# Mutating a nanobody against a bacterial lysozyme inhibitor domain

The surface this nanobody covers is a patchwork of strands, short helices and loops, where hydrophobic side chains lie beside acidic ones. It belongs to the target, a bacterial C-type lysozyme inhibitor domain-containing protein.

Target sequence: MSISMLTGMVIFASGTVAAKEAYDGKSNFICATQGVMACVDGAICSKGQARDFDMPDFMMVDFKGKVIRAFYDGDKEATSPIKYMESSGSQLILQGVENNHGWSLAVHRESGRMNVGVSGSEVSFSLFGACQVL

Starting nanobody: QVQLVESGGGLVQAGGSLRLSCAASGSTVSFHLMGWYRQAPGKQREVVATSWERGSTFYADSVKGRFTISRDNDKNTVDLQMNNLKPEDTADYYCRAIRFPFSGDELQYWGQGTQVTVSS

All structures and outcomes here come from computation, with nothing measured at the bench. Numbering is sequential along each chain, not by an antibody scheme. Mutations are always in the binder, and each mutant is built on and compared with the incumbent, the best design so far.

## R96H, F100Y, F102V

What happens when CDR3 takes R96H, F100Y and F102V together?

Result: The mutant ranks worse and has no reliable pose. In the starting design, R96 forms salt bridges with target D41 and E122, while F100 and F102 rest on target V123 and A78, respectively. Losing the bridges may contribute, but the three effects cannot be separated.

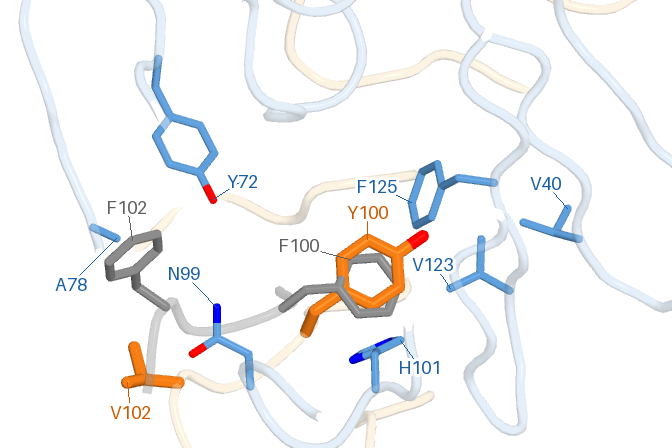
F102V and F100Y near target Y72, A78 and V123, with old side chains gray, new ones orange and target residues blue. Here and below, any dashes link polar atoms that lie close in one sampled model; the text counts only contacts that most of the models share.

## R54Y, G104R

Does moving an arginine from CDR2 to CDR3, through R54Y and G104R, matter?

Result: The ranking is about the same, so the incumbent stays. Tyrosine keeps the contact with target D52 but gives up target R51 and a salt bridge to target D73, which suggests that bridge is dispensable. R104 finds no stable partner.

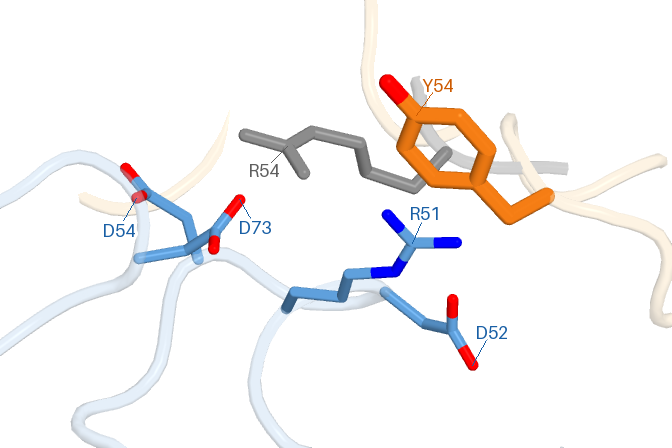
R54Y beside target R51, D52, D54 and D73.

## H32Y, W52L, F100L

How do H32Y, W52L and F100L, one in each CDR, fare?

Result: They rank worse, and the binder cannot be placed with confidence. In the incumbent, H32 hydrogen-bonds to target D54, and W52 lies against target A38, F53 and F125. The leucines may cover too little of the surface that the rings occupied.

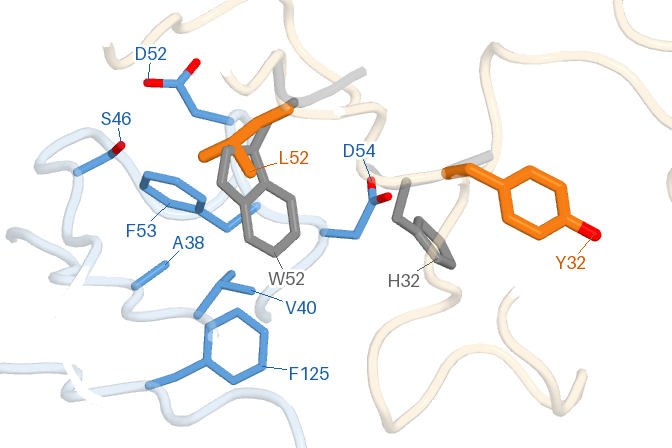
W52L and H32Y, laid onto the earlier pose, near target A38, F53, D54 and F125.

## R54P, Q108E

What do R54P in CDR2 and Q108E in CDR3 do?

Result: This mutant ranks about level and is set aside. Proline still touches target D52, while E108 brings a negative charge near target E122. A new salt bridge from binder R99 to target D54 may help offset that repulsion.

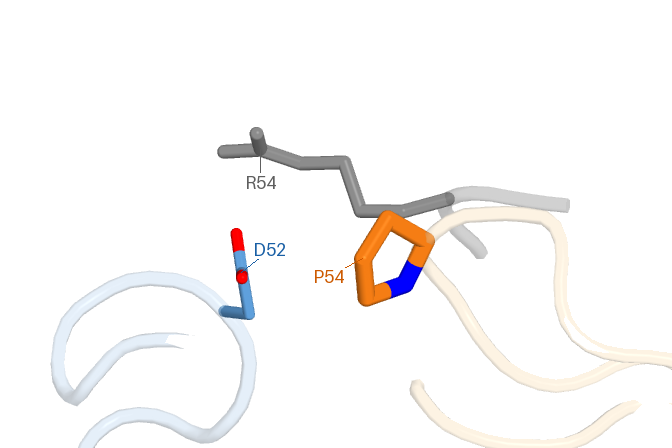
R54P at target D52, with the old binder laid onto the new pose.

## S56T, S103N, D105G

How does the design respond to S56T, S103N and D105G?

Result: Its rank hardly moves, and the incumbent remains. The original residues hydrogen-bond to target K47, N99 and N100, respectively, whereas their replacements make glancing contact at most. These bonds appear to contribute little.

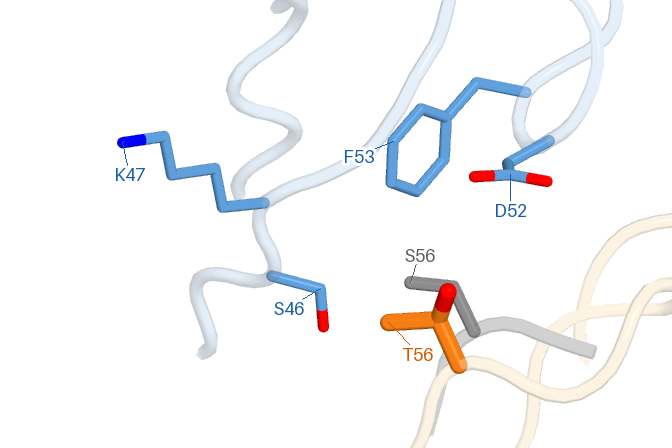
S56T near target S46, K47, D52 and F53.

## R96N, P101K

What if R96N and P101K relocate a positive charge within CDR3?

Result: The pair ranks worse, with no dependable pose. Neutral asparagine cannot form the salt bridges to target D41 and E122. Both mutants lacking R96 fall behind, which suggests the bridges matter, although neither changes that residue alone.

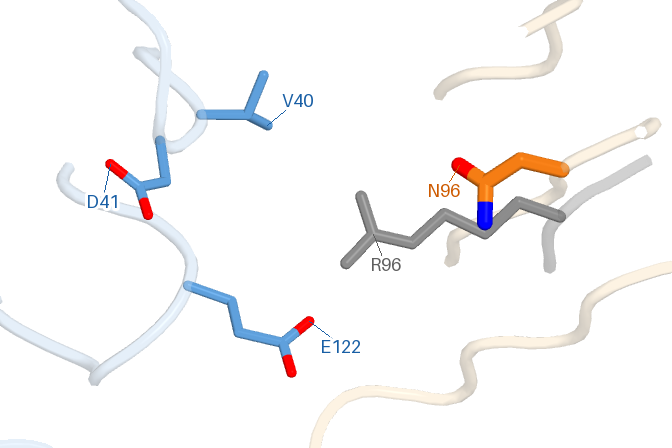
R96N beside target V40, D41 and E122.

## W52T, R54Y

Where do W52T and R54Y, both in CDR2, leave the design?

Result: It ranks worse, and its pose is uncertain. Since R54Y was tolerated earlier, suspicion falls on W52T. A small threonine probably cannot span target A38, F53 and F125 as tryptophan does.

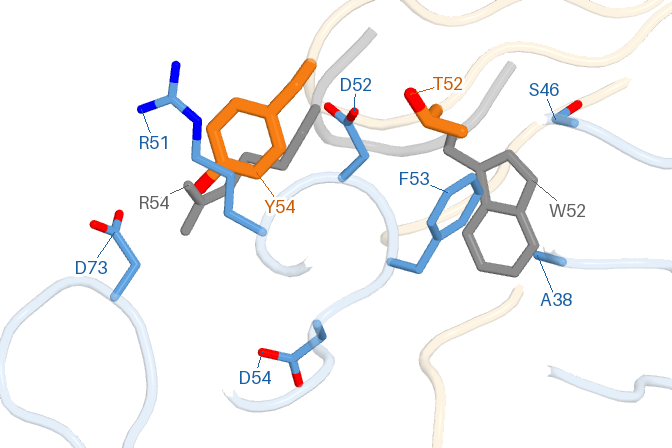
R54Y and W52T near target A38, D52, F53 and D73.

## E53R, R54I

What comes of the neighboring CDR2 mutations E53R and R54I?

Result: The mutant ranks far better and becomes the incumbent. Binder E53 sat close to the like charge of target D54, whereas R53 hydrogen-bonds to the backbone of target D52, which binder I54 also touches. The pose shifts, bringing binder T50 and W52 against target I44. Relief of charge repulsion is a plausible cause, though neither mutation is tested alone.

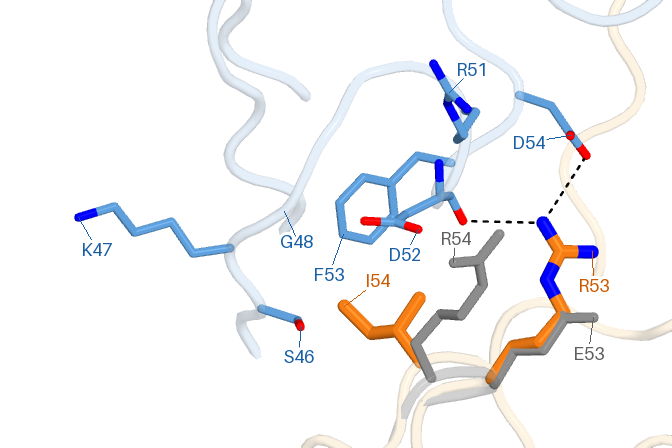
R54I and E53R near target D52, F53 and D54, with the old binder laid onto the new pose.

## L33F, P101G, E106I

How does L33F in CDR1 combine with P101G and E106I in CDR3?

Result: Together they rank better, and all three are carried forward. F33 keeps leucine's contact with target V40 and also reaches target I44. Position 106 trades an acid near target E122 for a hydrophobic side chain against target H101, V123 and F125. Either change could help, while position 101 has no lasting contact before or after.

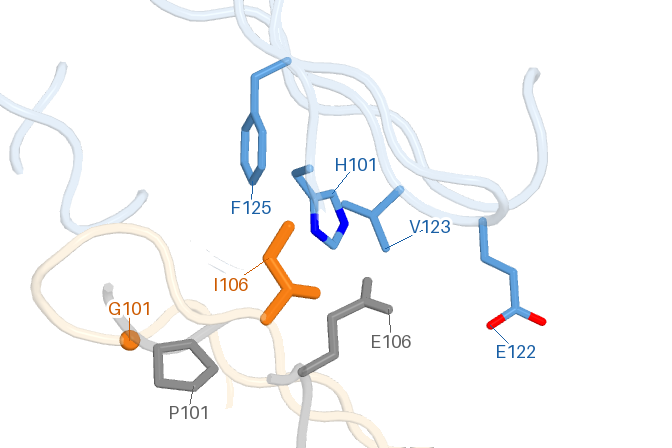
E106I and P101G with target H101, E122, V123 and F125.

## F33I, F102I

What follows when F33I and F102I replace two rings with branched side chains?

Result: A worse ranking. I33 holds target V40 but no longer reaches target I44, and I102 keeps target Y72 and K76 but loses target E77. Shorter reach at either position could be responsible.

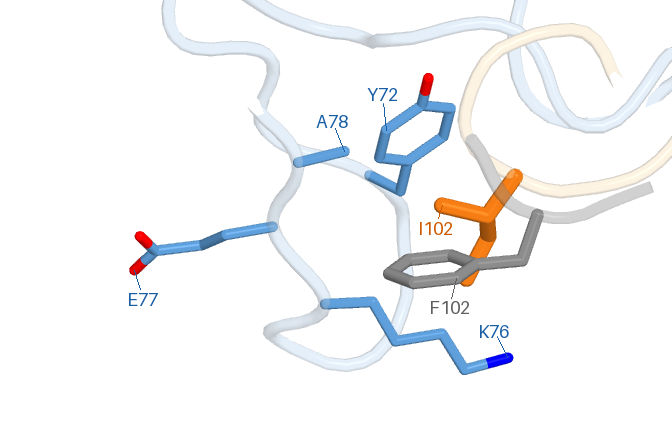
F102I beside target Y72, K76, E77 and A78.

## H32N

Does H32N in CDR1 make a difference?

Result: It ranks about the same, and H32 is retained. Asparagine preserves the hydrogen bond to target D54 but loses the ring's packing against target F53 and D54, so that packing seems unnecessary here.

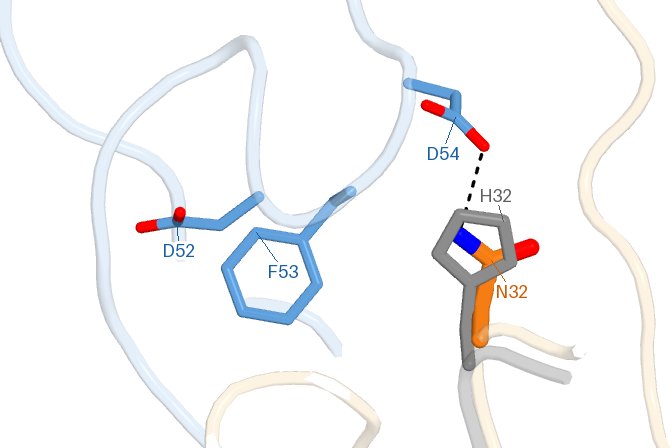
H32N next to target D52, F53 and D54.

## F102V, S103G

What is the effect of trimming two CDR3 side chains with F102V and S103G?

Result: This mutant ranks better and takes over as incumbent. Valine still meets target Y72 and K76, though not target E77. G103 keeps the backbone hydrogen bond to target N99 and adds one to target Y72. The smaller residues may let the loop settle more comfortably.

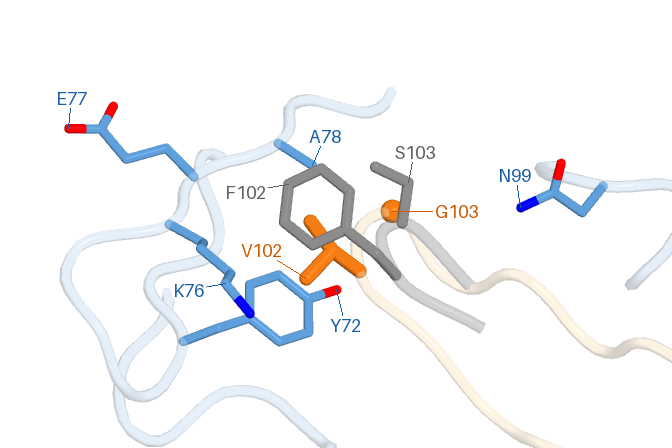
F102V and S103G among target Y72, K76, E77 and N99.

## F33L, G103S

What if F33L and G103S restore two starting residues?

Result: The design ranks far worse. L33 loses target I44, as I33 did, hinting that the ring's reach matters. S103 keeps both backbone hydrogen bonds, so its own contacts do not explain the drop. Elsewhere, binder I54 loses target F53, and binder G104 loses its bond to target N99.

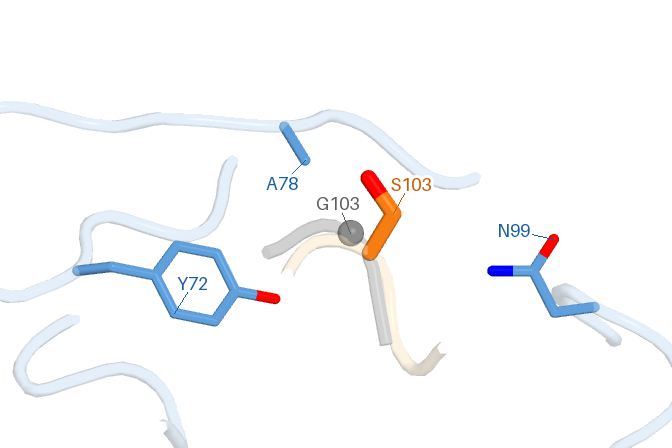
G103S with target Y72, A78 and N99.

## G104F

How does CDR3 take to G104F, which puts a ring where there was no side chain?

Result: The mutant ranks better and is the new incumbent. Glycine offered backbone hydrogen bonds to target Y72 and N99. Phenylalanine instead nestles among target P56, M59, I68, W103, V116, V118 and F125. The gain belongs to this single mutation, probably because it fills a hydrophobic pocket.

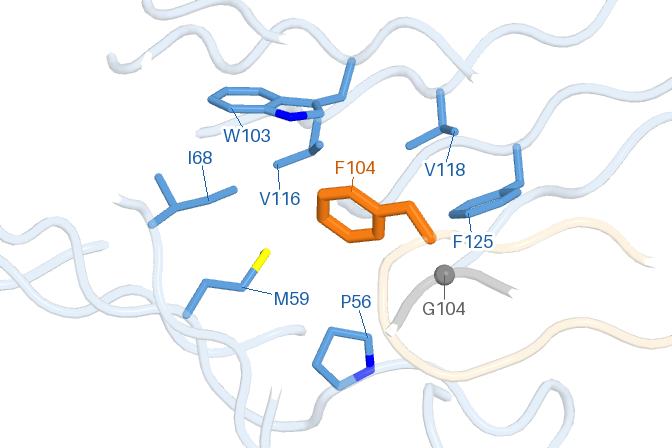
G104F among target P56, M59, I68, W103, V116, V118 and F125.

## G103A

What does the extra methyl group of G103A do?

Result: The rank is essentially unchanged, and glycine stays. Alanine makes the same backbone hydrogen bonds to target Y72 and N99, so glycine's special flexibility does not appear essential.

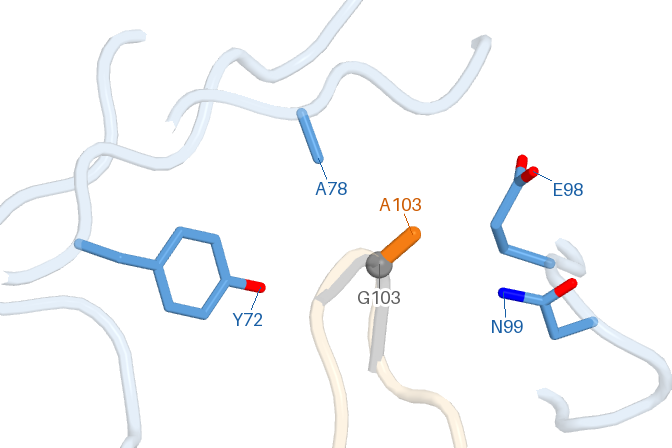
G103A near target Y72, A78, E98 and N99.

## F104M

How does the flexible side chain of F104M compare with the ring?

Result: The two rank about equally, so phenylalanine is kept. Methionine touches target E98, W103 and V118, missing much of the ring's packing. Partial filling of the pocket may be enough.

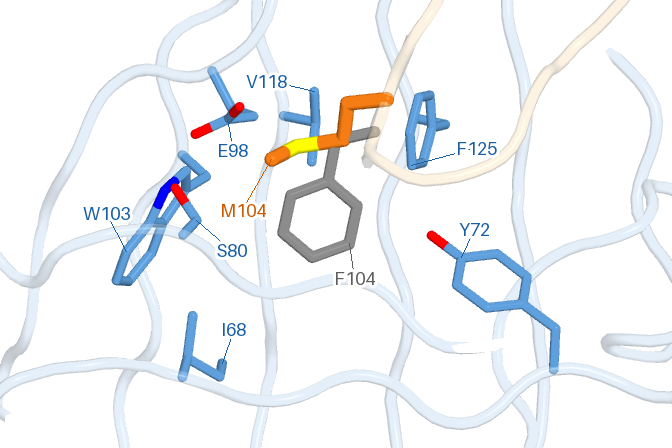
F104M with target I68, E98, W103, V118 and F125.

## The final design and the target's preferences

The overall best is the incumbent carrying L33F, E53R, R54I, P101G, F102V, S103G, G104F and E106I. It ranks far better than the start, and its interface is predicted with confidence.

Final nanobody: QVQLVESGGGLVQAGGSLRLSCAASGSTVSFHFMGWYRQAPGKQREVVATSWRIGSTFYADSVKGRFTISRDNDKNTVDLQMNNLKPEDTADYYCRAIRFGVGFDILQYWGQGTQVTVSS

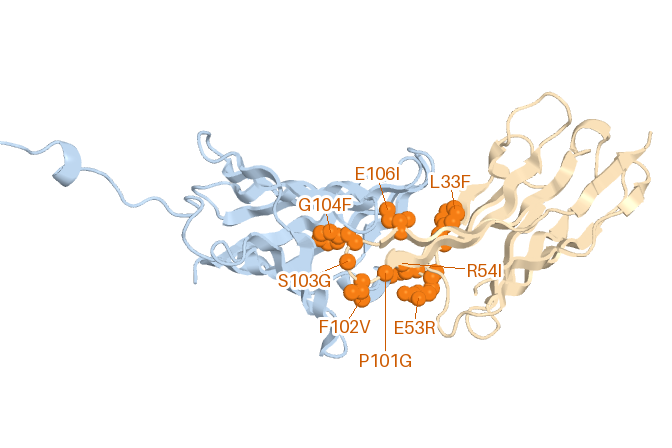
The final complex, with the target pale blue, the binder pale orange and side chains that differ from the start as orange spheres.

The predictions favor broad hydrophobic coverage. In CDR3, that means phenylalanine or methionine at 104 for the pocket around target W103 and V118, with F100 and I106 over target V123 and F125. Nearby, V102 is accommodated, and glycine or alanine at 103 serves for backbone bonds to target Y72 and N99. In the other loops, the favored designs keep aromatic F33 on target V40 and W52 on target A38 and F53, although that evidence comes from combined mutations. Binder V47, T50 and F58 cover target I44.

Around the target's acids, the predictions favor positive charges or hydrogen-bonding groups: binder R96 for target D41 and E122, and binder R53 plus histidine or asparagine at 32 for target D54. Binder position 54 tolerates varied side chains. On the same evidence, avoid acids at binder positions 53 and 106, removal of R96, and smaller side chains in place of the rings at 33 and 52.